# Fitting a nanobody to a mannose-6-phosphate isomerase surface

How do you cover a surface where charged side chains, exposed hydrophobic groups and glycine-rich loops sit side by side? Burying the hydrophobic groups helps, but every polar group stripped of water needs a new partner. That is the problem at this site on a bacterial mannose-6-phosphate isomerase type II C-terminal domain-containing protein. All structures and binding effects here are computed, not measured.

Target: MVPRGPAEDVRLATARLASENRDEHIFHRKVHRSWGSYQEVDAGDRFKVKRFVVRLAGRLSPQAHEHRAEHRIVVRGTARVTRGYETFLLGENQSTYIPPRVPHRLENSGVGSLHLVEVQSGDYLGKDDIVRYDDLYGRA

Starting nanobody: QVQLQESGGGLVQAGGSLRLSCAASGNLSDFDSMGWYRQAPGKEREFVAGIVDTFTEYADSVKGRFTISRDNAKNTVYLQMNSLKPEDTAVYYCAAKHGLSYPVYWGQGTQVTVSS

A model of the two together, with the target as the first chain:
């Protein structure tokens, strides 16, 4: 058996989505937030794919999900990710995995826009599967 | 209390080179990231280049021609601009970010003019 690694699997899924979903151009309208925007670009039984743009100085509130994992690839810019008690940088073409039930925060650590693709995976991907924390990582 | 001061701008012929510098001074050090934006007359300010730790990023229009670098001991960021084109004419602004509890700091700008 020749296993395919997680990073290669995500890369292949991202490439397929780029080629197949261009003929729809916009599957879902862009959702705007104070930190930037996101757009779902595909979904299936156990997955969703989202494209995020995080503005200069933007950050998402700390959050966790009961039922889904998140796989993130930075495609432009530099992210600072807090995952549980770890904080680390992701640059262009780097990726990370966030397990279910793990609190996490995404921040734009650079001076340009941050662009990333996120694949959500799990048995329940409803928009209500989210707990937000106002102060979990409040001090920088 | 944080000041960013750009220098190195000026007039240059197309195909030429310039090096911009931006020194940060004041009561903060250890900026997470520094970089450059530019604004041509009548246009929006646009990203040019940025550096965070060892990661660099460039706007597509300058990739391969511009190089960003940083001297943390001097709290200074540089932009080496080679193969300059008239389209690079703009006011170039330094930007620096110290973390989420502080605003993004901006310099006053330095003019770069590329004549054909």
């Amino acid at each position: 058996m020749v296993p395919r690694g997680p990073a290669e699997d995500v890369r292949l899924a991202t490439a397929r989505l780029a080629s197949e979903n261009r003929d729809e151009h916009i599957f879902h309208r862009k959702v705007h937030r104070s930190w930037g925007s996101y757009q779902e670009v595909d979904a299936g039984d156990r997955f969703k794919v989202k494209r995020f743009v995080v503005r200069l100085a933007g950050r998402l509130s700390p959050q966790a999900h009961e039922h889904r994992a998140e796989h993130r690839i930075v495609v432009r810019g530099t992210a600072r990710v807090t995952r549980g008690y770890e904080t680390f940088l992701l640059g262009e073409n780097q990726s990370t995995y966030i397990p279910p039930r793990v609190p996490h925060r995404l921040e734009n650590s650079g001076v340009g826009s941050l662009h990333l693709v996120e694949v959500q995976s799990g048995d329940y991907l409803g928009k209500d599967d989210i707990v937000r924390y106002d102060d979990l990582y409040g001090r920088a | 209390q944080v000041q960013l001061q750009e220098s190195g701008g000026g007039l240059v012929q197309a195909g030429g080179s310039l090096r911009l510098s931006c020194a940060a001074s004041g009561n903060l050090s250890d900026f997470d990231s520094m970089g450059w934006y530019r604004q041509a007359p009548g246009k929006e300010r646009e990203f040019v280049a940025g550096i965070v730790d060892t990661f660099t990023e460039y706007a597509d229009s300058v990739k391969g021609r511009f190089t960003i670098s940083r001297d943390n001991a001097k709290n200074t960021v540089y932009l080496q601009m080679n193969s300059l084109k008239p389209e690079d004419t703009a006011v170039y602004y330094c930007a620096a970010k110290h973390g989420l509890s502080y605003p993004v700091y901006w310099g006053q700008g330095t003019q770069v003019t590329v004549s054909s």

Numbering is sequential along each chain, with no antibody scheme. Each mutant is compared with the parent sequence, meaning the best design so far.

## 1. Leu100 to Ser

Leu100 to Ser, placed in the parent sequence, favorably shifts predicted binding. This CDR3 leucine rests against target Arg59 and Glu107; serine gives up the arginine contact but hydrogen-bonds to Glu107. A hydroxyl probably suits that carboxylate better than a hydrocarbon does. The mutation is kept.

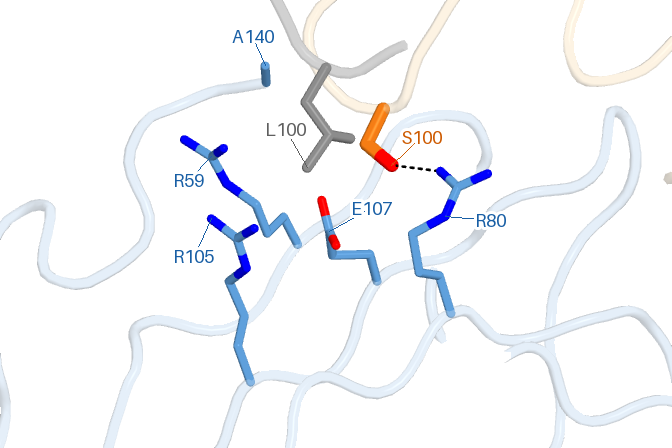
Leu100 to Ser, with the old side chain gray, the new one orange, and target residues including Arg59 and Glu107 blue. Throughout, dashed lines are the polar contacts of just the one model drawn; a bond that most other predictions lack is treated as absent in the text.

## 2. Gly35 to Pro, Ser100 to Asp

Upon mutating Gly35 to Pro and Ser100 to Asp, the complex is predicted to form far less readily. In the parent, CDR1's Gly35 grazes target Val111 and Ser100 bonds to target Glu107. The mutant cannot be placed reliably and is dropped. Proline could distort the backbone, or aspartate could repel the glutamate.

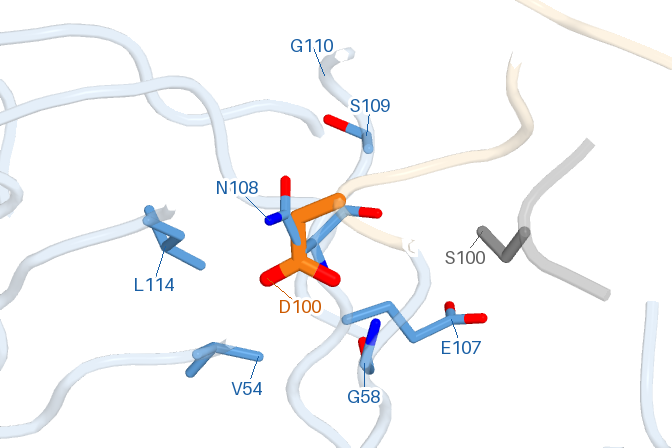
Ser100 to Asp, overlaid on the parent's pose, with target Glu107 and Asn108.

## 3. Phe55 to Trp, Glu57 to Tyr

The binder with Phe55 to Trp and Glu57 to Tyr is predicted to greatly underperform the parent, which stays. In CDR2, Phe55 lies across target Thr78, Leu89, Gly91 and Gln94, while Glu57 hydrogen-bonds to target Gly77's backbone. No dependable complex emerges; either larger ring may crowd the interface.

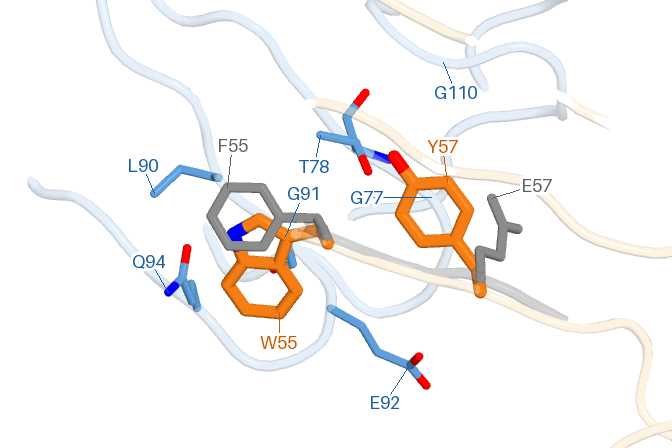
Phe55 to Trp and Glu57 to Tyr, overlaid on the parent's pose, with target Gly77, Thr78 and Gln94.

## 4. Ser33 to Glu

Ser33 to Glu shifts predicted binding sharply for the worse and is discarded. This CDR1 serine hydrogen-bonds to the backbone of target Ser109 and nestles against Gly110. Glutamate leaves the docking uncertain, plausibly because a long, charged side chain cannot fit so close to that loop.

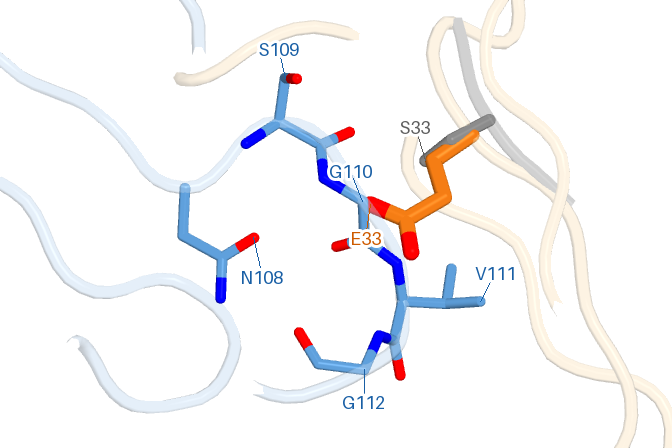
Ser33 to Glu, overlaid on the parent's pose, with target Ser109 and Gly110.

## 5. Glu57 to Gln

Upon mutating Glu57 to Gln, the modelled complex forms about as readily. Glutamine still touches target Gly77, but its hydrogen bond goes to target Ser113's backbone instead. Elsewhere, binder Lys97 loses contact with target Ser109, and binder Ser101 its bond to target Arg139. The changes may balance out, and the parent stays.

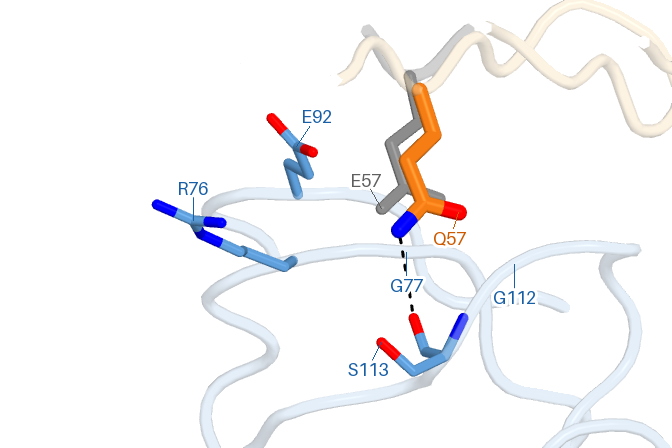
Glu57 to Gln, with target Gly77 and Ser113.

## 6. Ser33 to Asn, Gly50 to Thr

The binder with Ser33 to Asn and Gly50 to Thr falls far short of the parent in prediction and is dropped. Ser33 normally bonds to target Ser109's backbone, and CDR2's Gly50 skims target Val111. The mutant has no trustworthy placement, perhaps because either mutation adds bulk against this loop.

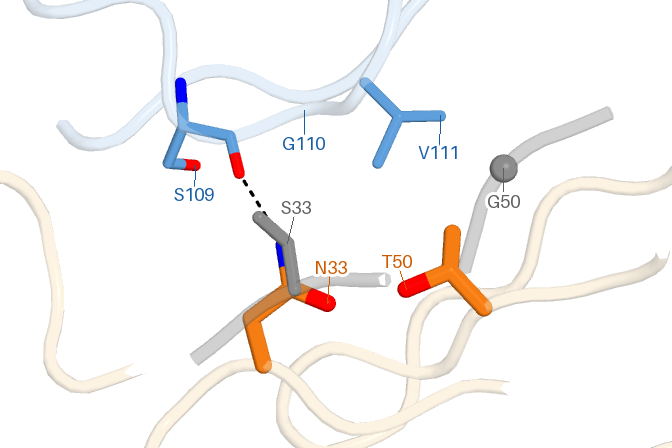
Ser33 to Asn and Gly50 to Thr, with target Ser109, Gly110 and Val111.

## 7. Phe55 to His, Ser100 to Ala

Phe55 to His and Ser100 to Ala together shift computed binding very unfavorably, leaving no clear binding mode. Histidine offers a smaller, more polar ring to the patch around target Leu89, and alanine lacks the hydroxyl that bonds to target Glu107. Either could be responsible, and neither is kept.

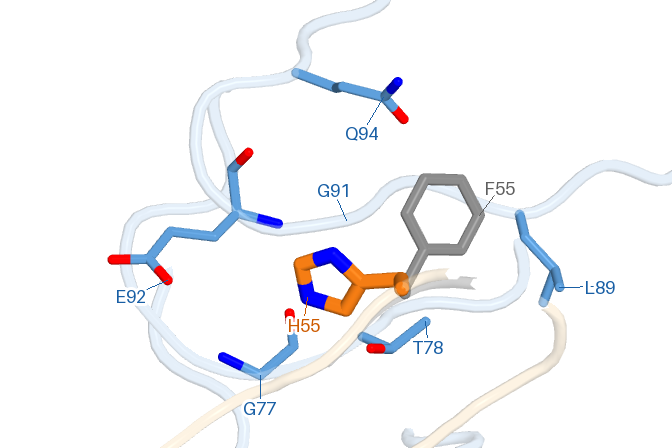
Phe55 to His, overlaid on the parent's pose, with target Thr78, Leu89 and Gln94.

## 8. Glu57 to Lys, Ala96 to Val

With Glu57 to Lys and Ala96 to Val, the complex is expected to form much less readily, so the parent stays. The mutant's orientation is unresolved. Lysine replaces the acid touching target Gly77 and might repel neighboring Arg76, while valine might crowd CDR3 where alanine only brushes target Val111.

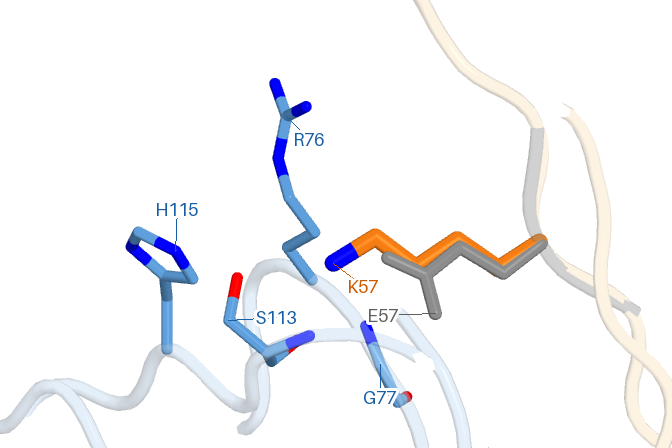
Glu57 to Lys, overlaid on the parent's pose, with target Arg76 and Gly77.

## 9. Glu57 to Asp

The binder with Glu57 to Asp is predicted to outbind the parent and replaces it. Aspartate stays against target Gly77 but trades the backbone hydrogen bond for a salt bridge to target Arg76. The shorter acid seems to position its charge better, outweighing lost contacts from binder Ala95 to target Val111 and binder Ser101 to target Arg139.

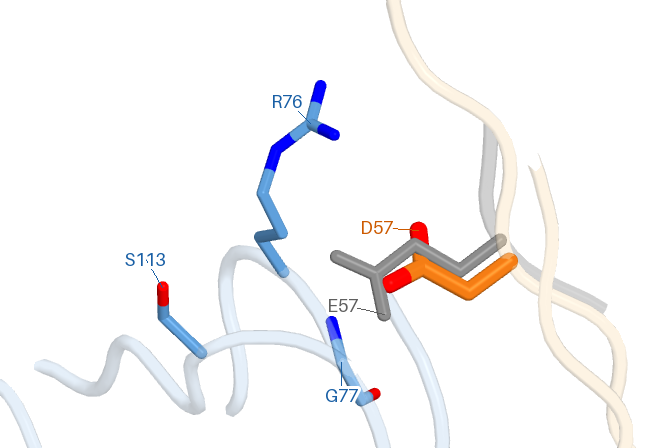
Glu57 to Asp, with target Arg76, Gly77 and Ser113.

## 10. Val52 to Thr

Val52 to Thr causes a large unfavorable shift in predicted binding and is discarded. This CDR2 valine sits against target Thr78, Leu89 and Ser109, whereas threonine yields no convincing arrangement. The side chains are similar in shape, so the likely cost is burying a hydroxyl in place of a methyl.

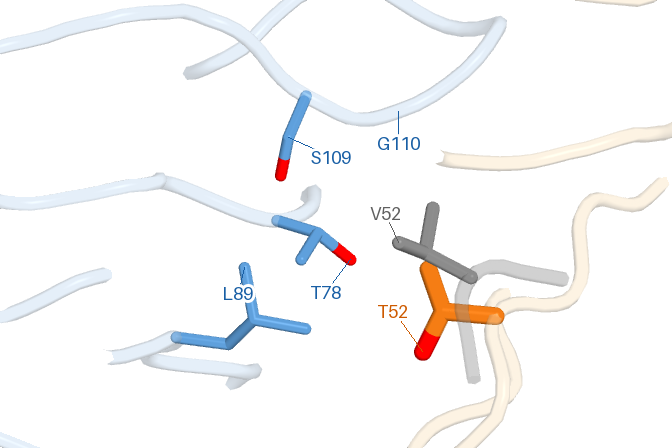
Val52 to Thr, with target Thr78, Leu89 and Ser109.

## 11. Asp57 to Phe

Upon mutating Asp57 to Phe, the modelled complex forms far less readily, and its geometry is uncertain. Phenylalanine cannot preserve the salt bridge to target Arg76 and may be too bulky beside target Gly77. Aspartate stays.

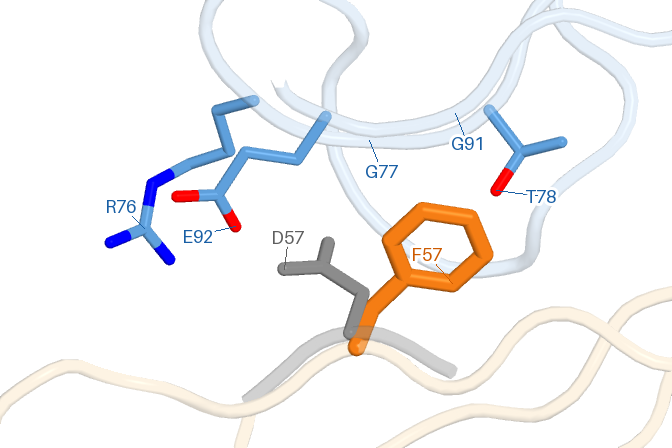
Asp57 to Phe, overlaid on the parent's pose, with target Arg76 and Gly77.

## 12. Tyr58 to His

The binder with Tyr58 to His roughly matches the parent in prediction and is not adopted. A backbone hydrogen bond from this CDR2 position to target Arg76 fades to a glancing contact. Possibly in compensation, binder Ala95 regains target Val111, and binder Ser101 bonds again to target Arg139's backbone.

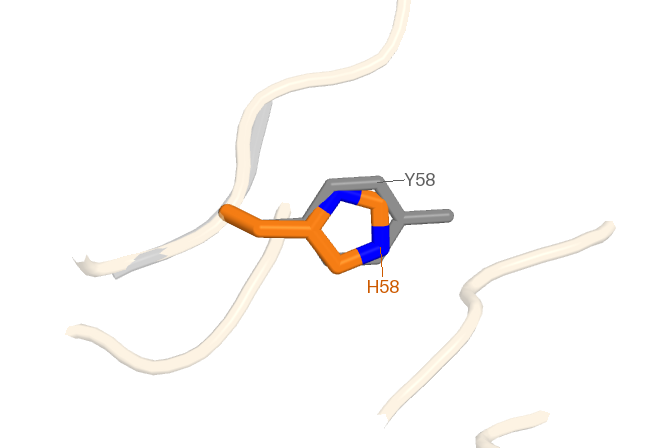
Tyr58 to His, with no target residue near enough to draw.

## 13. Asp32 to Glu, Asp53 to Glu

Asp32 to Glu and Asp53 to Glu, placed in the parent, favorably shift predicted binding, and both are kept. CDR1's Glu32 retains the salt bridge to target Arg80 and reaches Ser109. CDR2's Glu53 settles against target Leu89, which aspartate hardly reaches. The extra length may help, though neither mutation is tested alone.

Elsewhere, binder Lys97 gains contact with target Ala57, while binder Val52 loses target Ser109 and binder Lys63 its salt bridge to target Glu92.

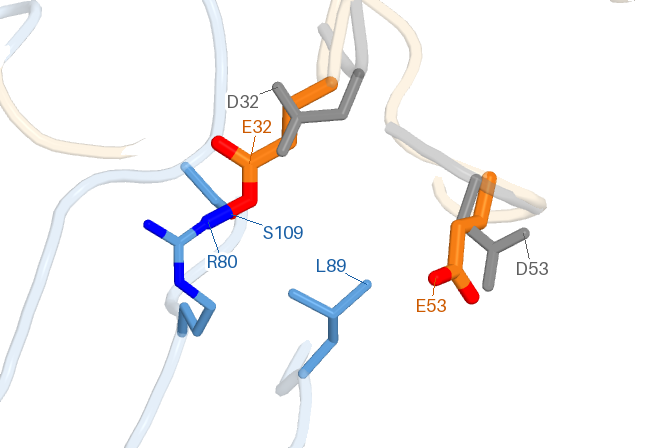
Asp32 to Glu and Asp53 to Glu, with target Arg80, Leu89 and Ser109.

## 14. Val52 to Gly, Ser101 to Tyr

Upon mutating Val52 to Gly and Ser101 to Tyr, the complex is predicted to form much less readily, with no reliable structure. Glycine removes the side chain touching target Thr78, and tyrosine puts a large ring where CDR3's serine hydrogen-bonds to target Arg59. Either could hurt, and both are dropped.

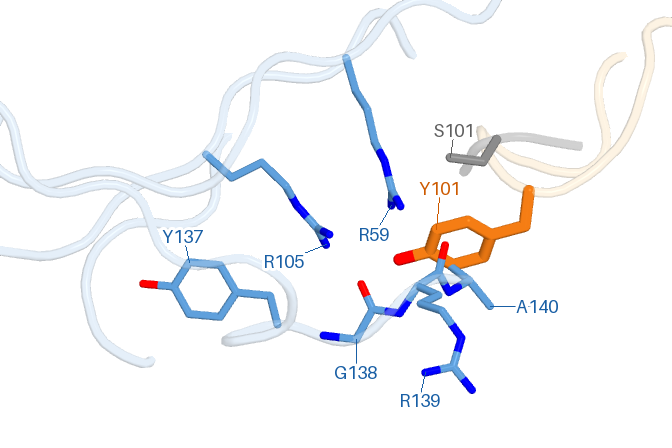
Ser101 to Tyr, overlaid on the parent's pose, with target Arg59 and Arg139.

## 15. Gly35 to Asn, Lys97 to Gln

The binder with Gly35 to Asn and Lys97 to Gln is expected to trail the parent by a wide margin and is set aside. Its contacts cannot be assigned. Asparagine may not fit near target Val111, or glutamine may poorly replace the CDR3 lysine, which touches target Ala57 and Ser109 and bonds to Asn108's backbone.

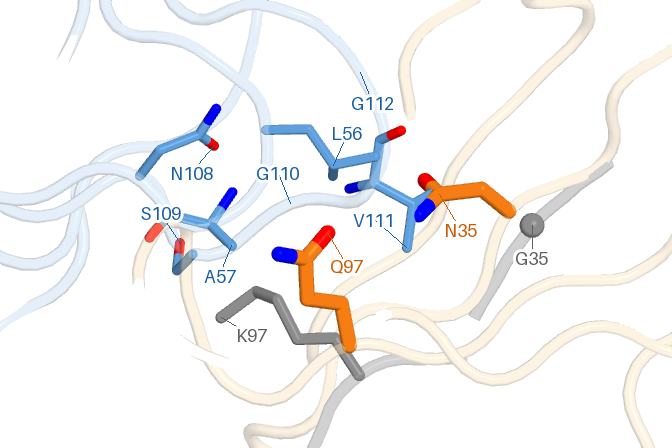
Gly35 to Asn and Lys97 to Gln, overlaid on the parent's pose, with target Ala57, Asn108 and Val111.

## 16. Phe55 to Tyr, Ser100 to Asp

Phe55 to Tyr and Ser100 to Asp leave predicted binding about where it is, so the parent stays. Tyrosine keeps the ring's contacts and adds a hydrogen bond to target Gln94, while aspartate swaps the bond to target Glu107 for a like-charge encounter. These effects may cancel. Aspartate's tolerability here points toward proline as the main problem in mutant 2, although the backgrounds differ.

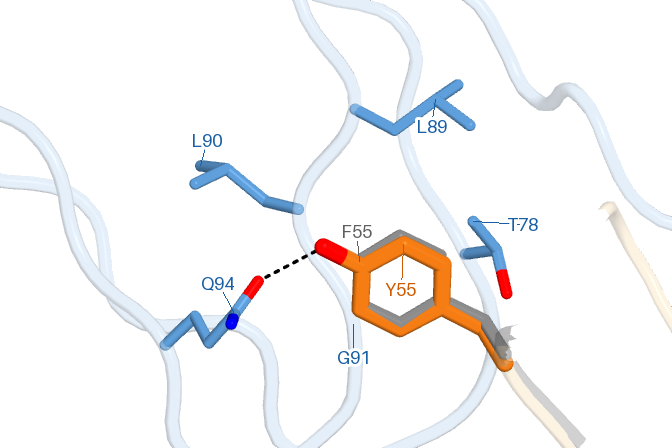
Phe55 to Tyr, with target Thr78, Leu89 and Gln94.

## 17. Lys97 to Leu, Gly99 to Thr

Upon mutating Lys97 to Leu and Gly99 to Thr, the modelled complex forms more readily, and both are kept. Leucine retains target Ala57 but loses lysine's contacts with Asn108 and Ser109. Gly99 grazes target Arg80, whereas threonine makes no lasting contact. Binder Ala95 and Trp106 now meet target Val111 and Leu56, respectively. Better hydrophobic packing may explain the gain, but the mutations' contributions cannot be separated.

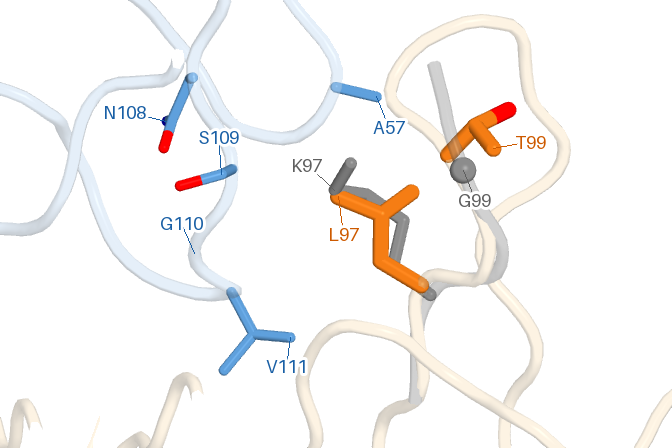
Lys97 to Leu and Gly99 to Thr, with target Ala57, Asn108 and Val111.

## What this target wants

The best design combines the mutations of mutants 1, 9, 13 and 17. It is predicted to bind far better than the starting nanobody, with a confidently modelled interface.

Final sequence: QVQLQESGGGLVQAGGSLRLSCAASGNLSDFESMGWYRQAPGKEREFVAGIVETFTDYADSVKGRFTISRDNAKNTVYLQMNSLKPEDTAVYYCAALHTSSYPVYWGQGTQVTVSS

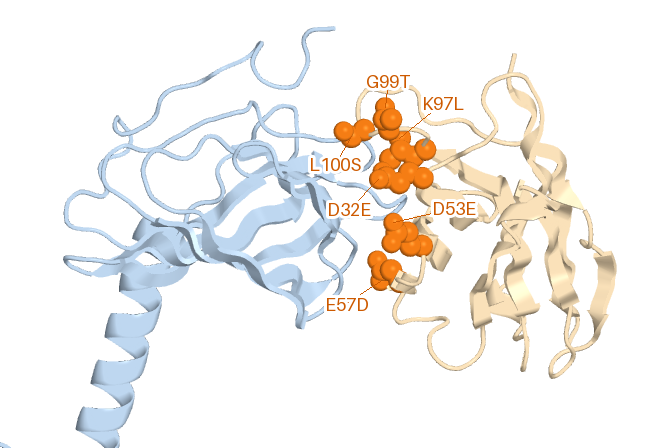
The final complex, with the target pale blue, the binder pale orange and the mutated side chains as orange spheres.

The predictions favor acids facing the target's arginines: binder Glu32 at Arg80, and binder Asp57 and Asp60 at Arg76. Small hydroxyl side chains suit binder positions 33 and 100, facing target Ser109's backbone and Glu107.

They also favor nonpolar packing. Binder Val52, Phe55 and the stem of Glu53 cover the patch around target Thr78 and Leu89, with tyrosine apparently tolerated at 55. Binder Tyr37, Phe47 and Ala95 surround target Val111, while binder Leu97, Val104 and Trp106 cover target Leu56 and Ala57.

In the binder, the predictions argue against glutamate at 33, threonine at 52 and phenylalanine at 57. Less certainly, since the evidence comes from paired mutations, they disfavor a positive charge at 57 and added bulk at Gly35 or Gly50.